# Editing a nanobody against a Kordia DUF1508 protein

The target is a DUF1508 domain-containing protein from Kordia sp. SMS9.

Target sequence: MDEFRFRLLDTSGTVILSSSKHYVSEALAFAALQNAVHHYLHTTNGIDIKESSNGKWYFNVVDGQHNIVARRIEYFETQVLCQAEIDRVRTILETN

Starting nanobody, numbered sequentially along the chain: DVQLVESGGGSVQAGGSLRLSCAASGRTSSIYSMAWFRQAPGKEREFVVAIRWSDGRTSYADSVKGRFTISVDNAKDTVYLQMNSLKPEDTAVYYCAAEVESPGGFIFRDYWGLGTQVTVSS

All structures and binding outcomes here are computed predictions, not measurements.

## CDR1 and the CDR3 strand

Q: Is the Y32V, F106Y, D110L variant predicted to bind more strongly than the starting nanobody?

A: No, far more weakly. Originally, binder Y32 rests against target L9 and V15, binder F106 meets target L8, L33 and N96, and binder D110 forms a salt bridge with target R5. The variant cannot be placed reliably, so no single edit can be blamed. The start remains the working design.

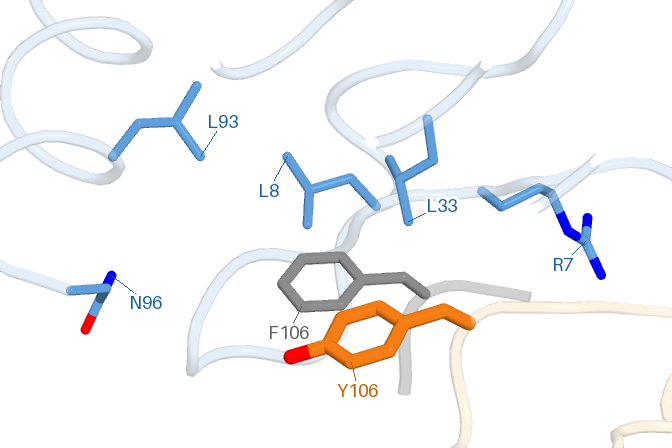
F106Y near target R7, L8, L33 and N96, with the old side chain gray, the new one orange and target residues blue. In every panel, a dashed line is a polar contact in that particular model; only those that persist from model to model count as bonds in the text.

Q: How would Y32F with F106R change the binder's engagement with the target?

A: The pair strengthens predicted engagement, and both edits enter the working design. Binder F32 keeps target V15 but loses L9 and a hydrogen bond to the G13 backbone. Binder R106 still lies against target L8 and L33, while binder R109 switches its salt bridge from target D2 to E3. These contacts do not clearly explain the gain.

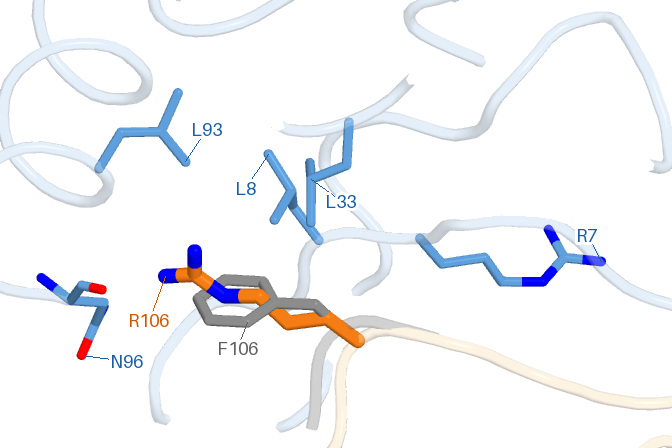
F106R beside target R7, L8, L33 and N96.

Q: Would the F108W variant bind less well than the working design?

A: Yes, far less well in the prediction. Binder W108 keeps the backbone hydrogen bond to target R5 and contact with R7, but leaves L9, and binder F32 loses target V15. The larger ring may be too bulky here.

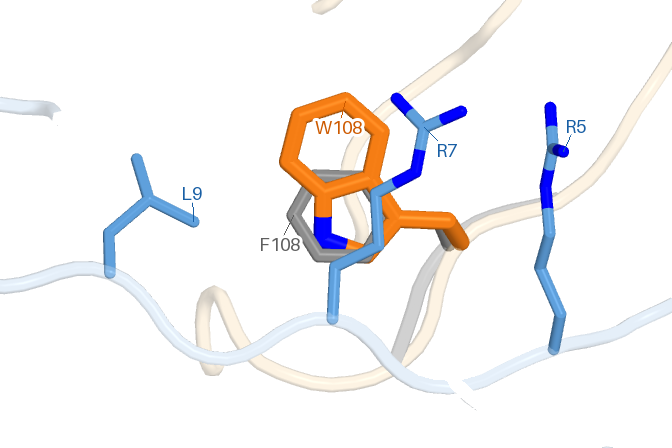
F108W with target R5, R7 and L9.

## CDR3 against the target's helix and strand

Q: True or false: with R106Y and I107R, predicted binding falls below that of the working design.

A: True, far below. Binder I107 normally sits in a largely nonpolar pocket formed by target F4, F6, E26, A29 and F30. Burying arginine there is probably costly, but the variant has no dependable pose and the edits are not separated.

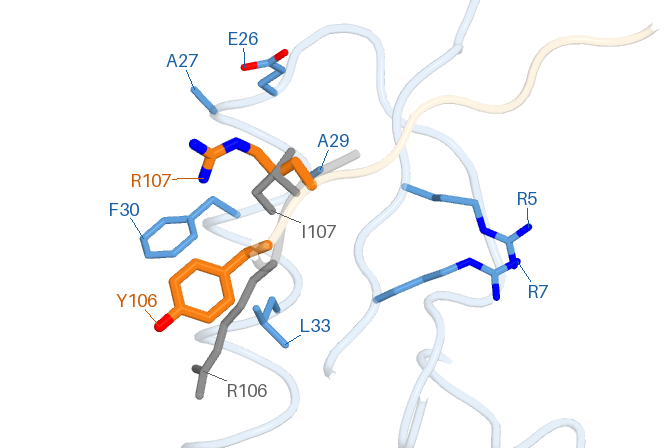
R106Y and I107R near target R7, E26, F30 and L33.

Q: Is the S102F, I107G, D110S variant a stronger binder than the working design?

A: No, it is predicted to be much weaker, with no clear binding position. Glycine removes the side chain filling the target's pocket, and serine may lose binder D110's hydrogen bond to target H22. The part played by S102F is unknown.

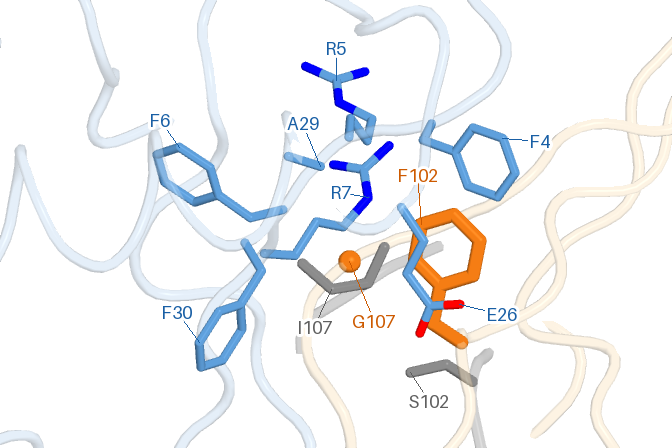
I107G and S102F overlaid on the earlier pose, near target F4, F6, E26 and F30.

Q: How would S102L alone change engagement?

A: It strengthens modelled engagement and is carried forward. Binder S102 only grazes target E26, whereas leucine packs against both F4 and E26. The longer nonpolar side chain probably extends the packing around binder I107.

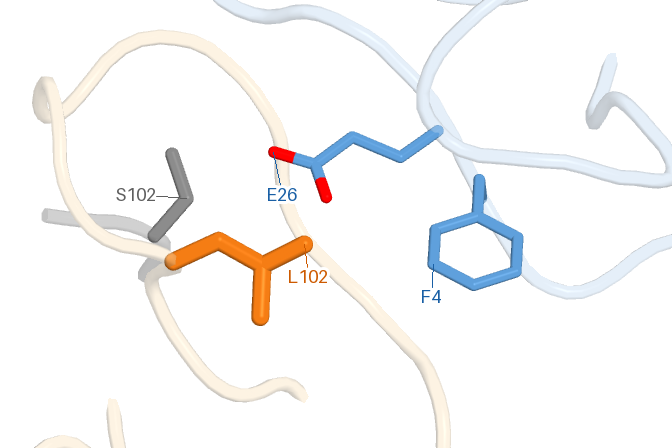
S102L beside target F4 and E26.

## The charged contacts and neighboring pocket

Q: Would the E99D variant bind less well than the working design?

A: Yes, it is predicted to bind less well. Either acid at binder position 99 forms a salt bridge with target R7, so the contacts do not explain the loss. Aspartate, one carbon shorter, may reach its partner with poorer geometry.

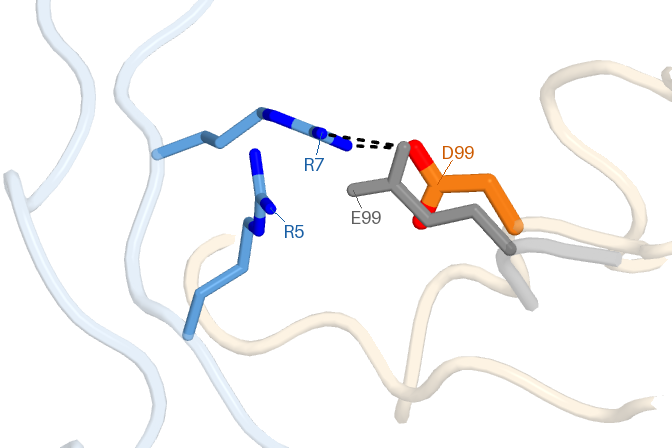
E99D with target R5 and R7.

Q: True or false: with I107Y and R109V, the nanobody no longer binds as well as the working design.

A: True, predicted binding is far weaker, and no reliable pose emerges. Tyrosine may crowd the pocket that holds binder I107. Valine cannot replace the salt bridge to target E3 made by binder R109, which also leans on target F4.

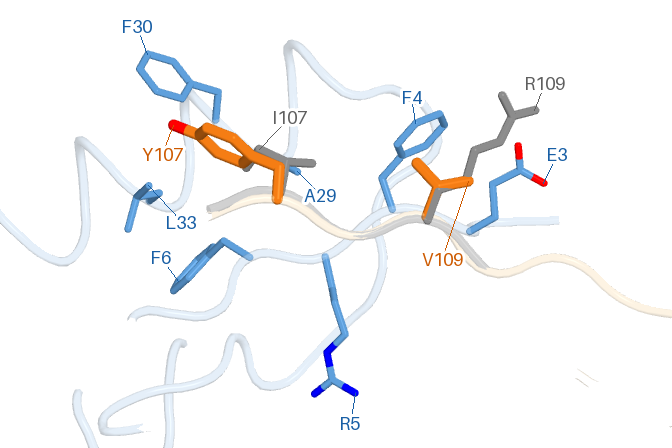
I107Y and R109V overlaid on the earlier pose, near target E3, F4, F6 and F30.

Q: Does the E99D, I107Y, R109Y variant bind more strongly than the working design?

A: No, computed binding is much weaker, and its placement is uncertain. It combines the already unfavorable shorter acid with a bulky pocket residue and removal of the positive charge facing target E3. Each could contribute.

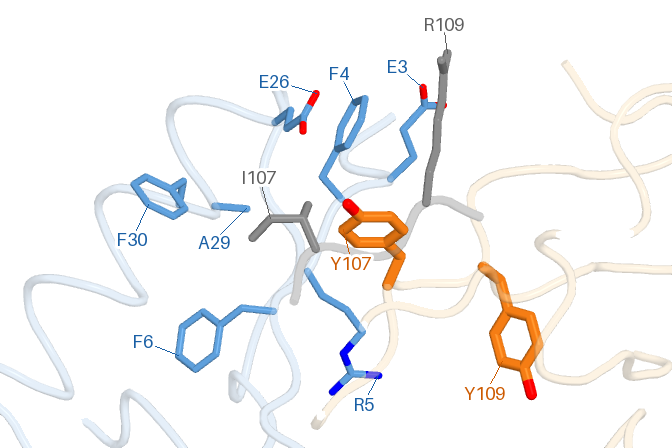
I107Y and R109Y overlaid on the earlier pose, beside target E3, F4, E26 and F30.

## Side chains along the paired strands

Q: What would M34I, R106F and F108Y together do to engagement?

A: They strengthen predicted engagement, and all three join the working design. Binder residue 34 has no steady target contact before or after. Binder F106 touches target L8 and L33 as arginine did. Binder Y108 retains the backbone bond to target R5 and packing against R7, but loses L9. These contacts do not reveal which edit helps.

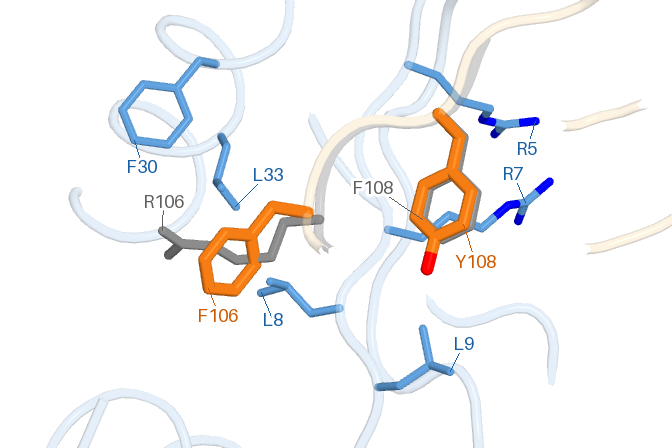
R106F and F108Y with target R5, R7, L8, L9 and L33.

Q: Would the Y108F, R109W variant bind less well than the working design?

A: Yes, far less well by prediction, without a trustworthy pose. Y108F removes a hydroxyl from the ring lying against target R7. R109W puts a bulky neutral ring where a flexible cation paired with target E3, plausibly the greater disruption.

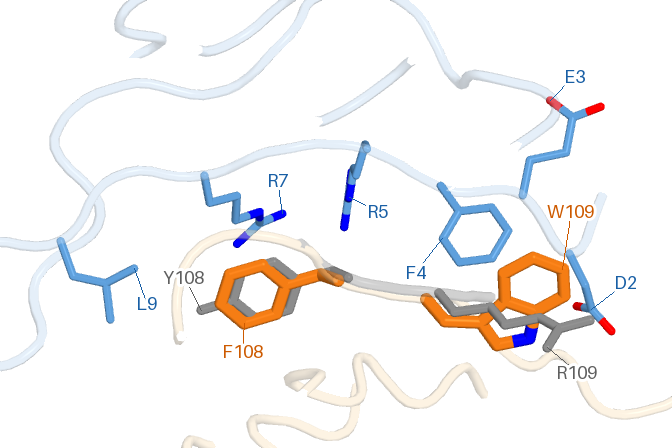
Y108F and R109W near target E3, F4, R5 and R7.

Q: True or false: E99N, L102Y and I107K leave the nanobody binding less well than the working design.

A: True, modelled binding drops sharply. Asparagine removes the charge that pairs with target R7, tyrosine enlarges the side chain beside target F4 and E26, and lysine brings charge to the nonpolar pocket. With no settled pose, these remain possible causes.

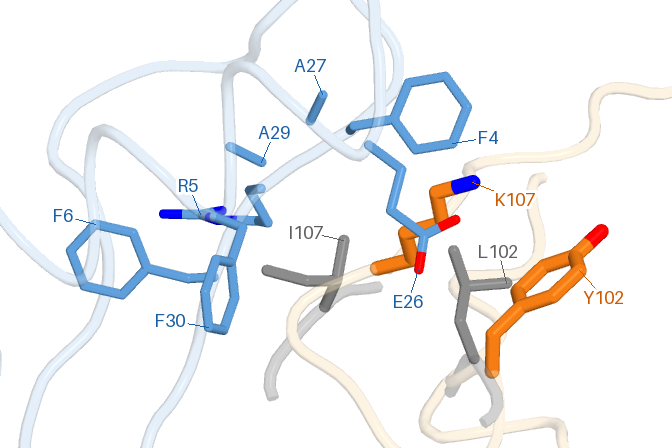
I107K and L102Y overlaid on the earlier pose, near target F4, F6, E26 and F30.

Q: Is the L102R, Y108Q, R109D variant a stronger binder than the working design?

A: No, it is expected to be far weaker, and cannot be positioned with confidence. The binder gives up a leucine against target F4 and a ring against target R7, while its new D109 could repel target E3.

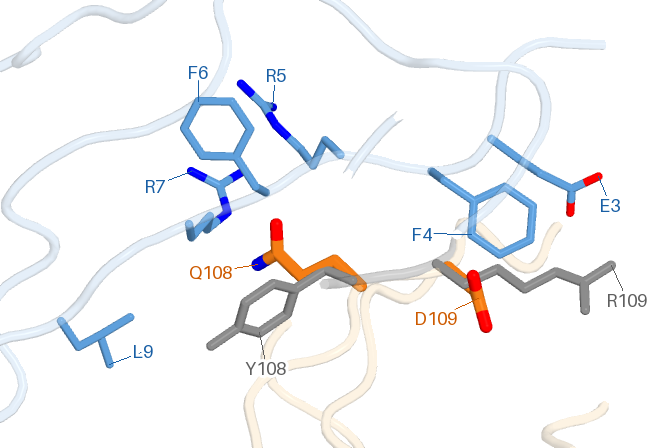
R109D and Y108Q overlaid on the earlier pose, with target E3, F4, R5 and R7.

## Around target R5 and R7

Q: How would E99D affect engagement now that the working design carries I34, F106 and Y108?

A: It again weakens predicted engagement. Binder D99 forms salt bridges with target R5 and R7, and binder D110 gains one with R5, but glutamate's packing against R7 is gone. Side-chain reach may matter more here than additional charge pairs.

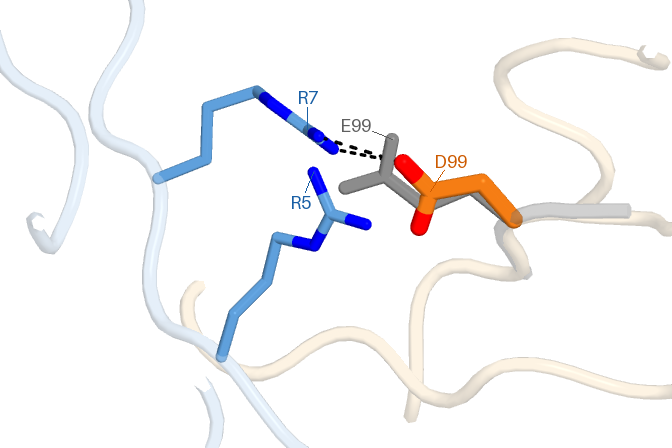
E99D beside target R5 and R7.

Q: Would F32D with E99D bind less well than the working design?

A: Yes, much less well in the model. Binder F32 rests against target R7, which D32 scarcely reaches, and binder R52 loses its hydrogen bond to the target G13 backbone. The drop exceeds that of E99D alone, suggesting that replacing the ring with an acid adds a cost.

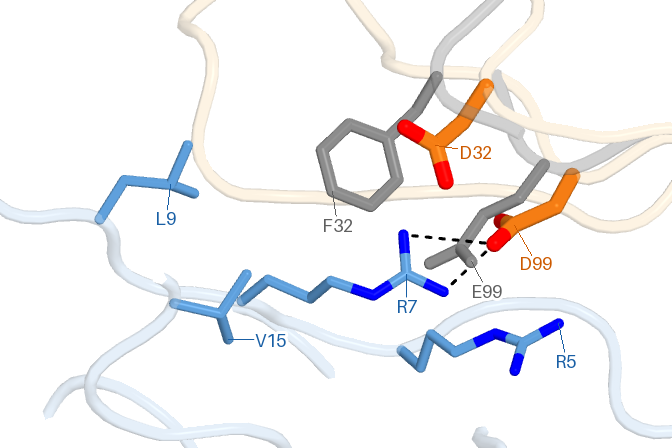
E99D and F32D with target R5, R7, L9 and V15.

## The pocket and its flanking contacts

Q: True or false: with I107Y and D110Q, binding falls short of the working design's.

A: True, predicted binding falls far short. Binder Y107 loses target F4 and reaches L33, suggesting that the ring cannot sit as isoleucine does. Binder Q110 keeps the hydrogen bonds to target E3 and H22, while binder F32 shifts from target R7 to L9. Neither edit is tested alone.

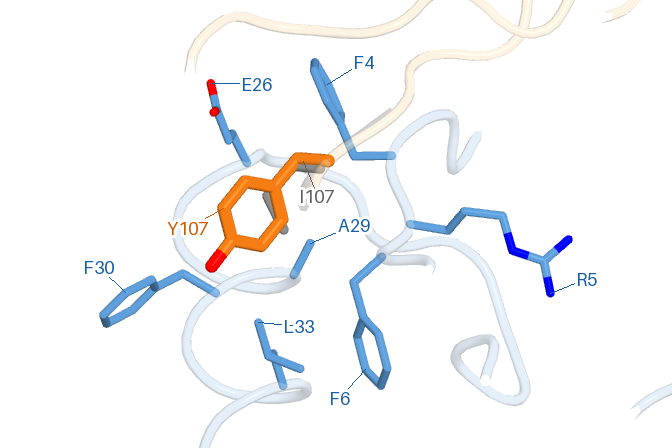
I107Y among target F4, F6, E26, A29, F30 and L33.

Q: Is the F32K, I107V variant a stronger binder than the working design?

A: No, it is predicted to be far weaker. The smaller binder V107 loses target F6, perhaps underfilling the pocket. Binder K32 makes no lasting contact, possibly repelled by target R7, and binder R52 loses its bond to target G13. Either edit could be responsible.

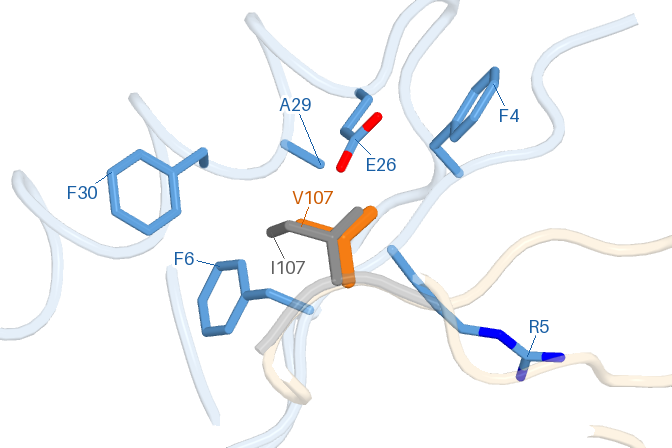
I107V among target F4, F6, E26, A29 and F30.

Q: How would E99D, L102W and D110E change engagement?

A: They greatly weaken computed engagement. Binder W102 adds a hydrogen bond to target E26 and binder E110 adds packing against target H22, yet binder residues 32 and 99 both stop packing against target R7. E99D probably accounts for only part of the loss.

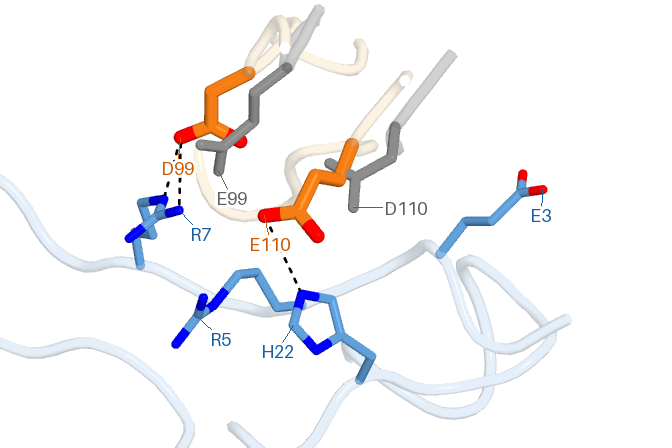
D110E and E99D with target E3, R5, R7 and H22.

Q: Would Y108F alone bind less well than the working design?

A: Yes, predicted binding is weaker, so tyrosine stays. Binder F108 keeps target R5 and R7 and regains L9, so the contacts do not explain why the hydroxyl helps. The milder loss than with Y108F plus R109W suggests that R109W carries its own cost.

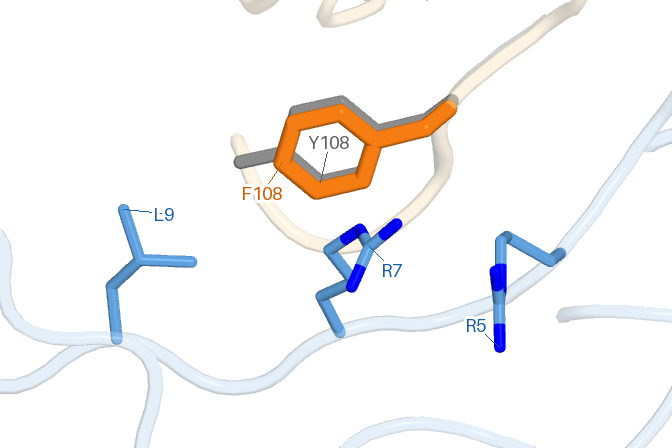
Y108F beside target R5, R7 and L9.

## The whole interface

The best design carries Y32F, M34I, S102L and F108Y, with position 106 back to phenylalanine. It is predicted to bind far better than the start, with a confidently modelled interface.

Final sequence: DVQLVESGGGSVQAGGSLRLSCAASGRTSSIFSIAWFRQAPGKEREFVVAIRWSDGRTSYADSVKGRFTISVDNAKDTVYLQMNSLKPEDTAVYYCAAEVELPGGFIYRDYWGLGTQVTVSS

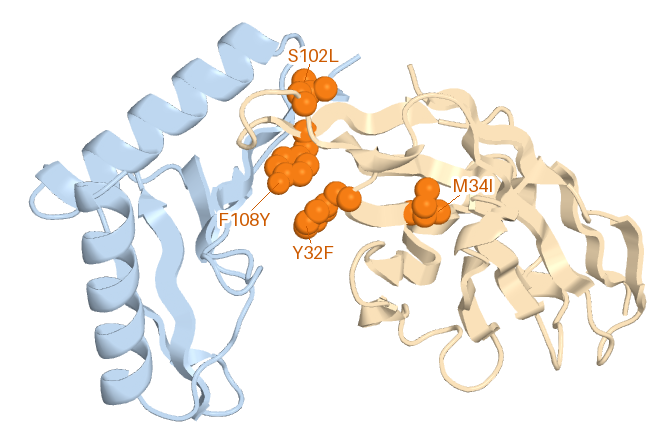
The final complex, with the target pale blue, the binder pale orange and side chains that differ from the start as orange spheres.

The predictions favor a CDR3 that pairs with the target's strand, with backbone hydrogen bonds from binder positions 106, 108 and 110 to target R7, R5 and E3. Single edits support leucine over serine at binder position 102, tyrosine at 108 and glutamate over aspartate at 99.

Combined edits suggest keeping binder I107 in the nonpolar pocket, R109 opposite target E3, an aromatic ring at binder position 32 and D110 beside target H22. Binder position 106 accommodates phenylalanine or arginine.

The predictions disfavor tryptophan at 108 and every variant that replaces I107, whether with a smaller, aromatic or charged residue, although those replacements always come with other edits. Side chains that fit closely appear to serve this target better than extra salt bridges.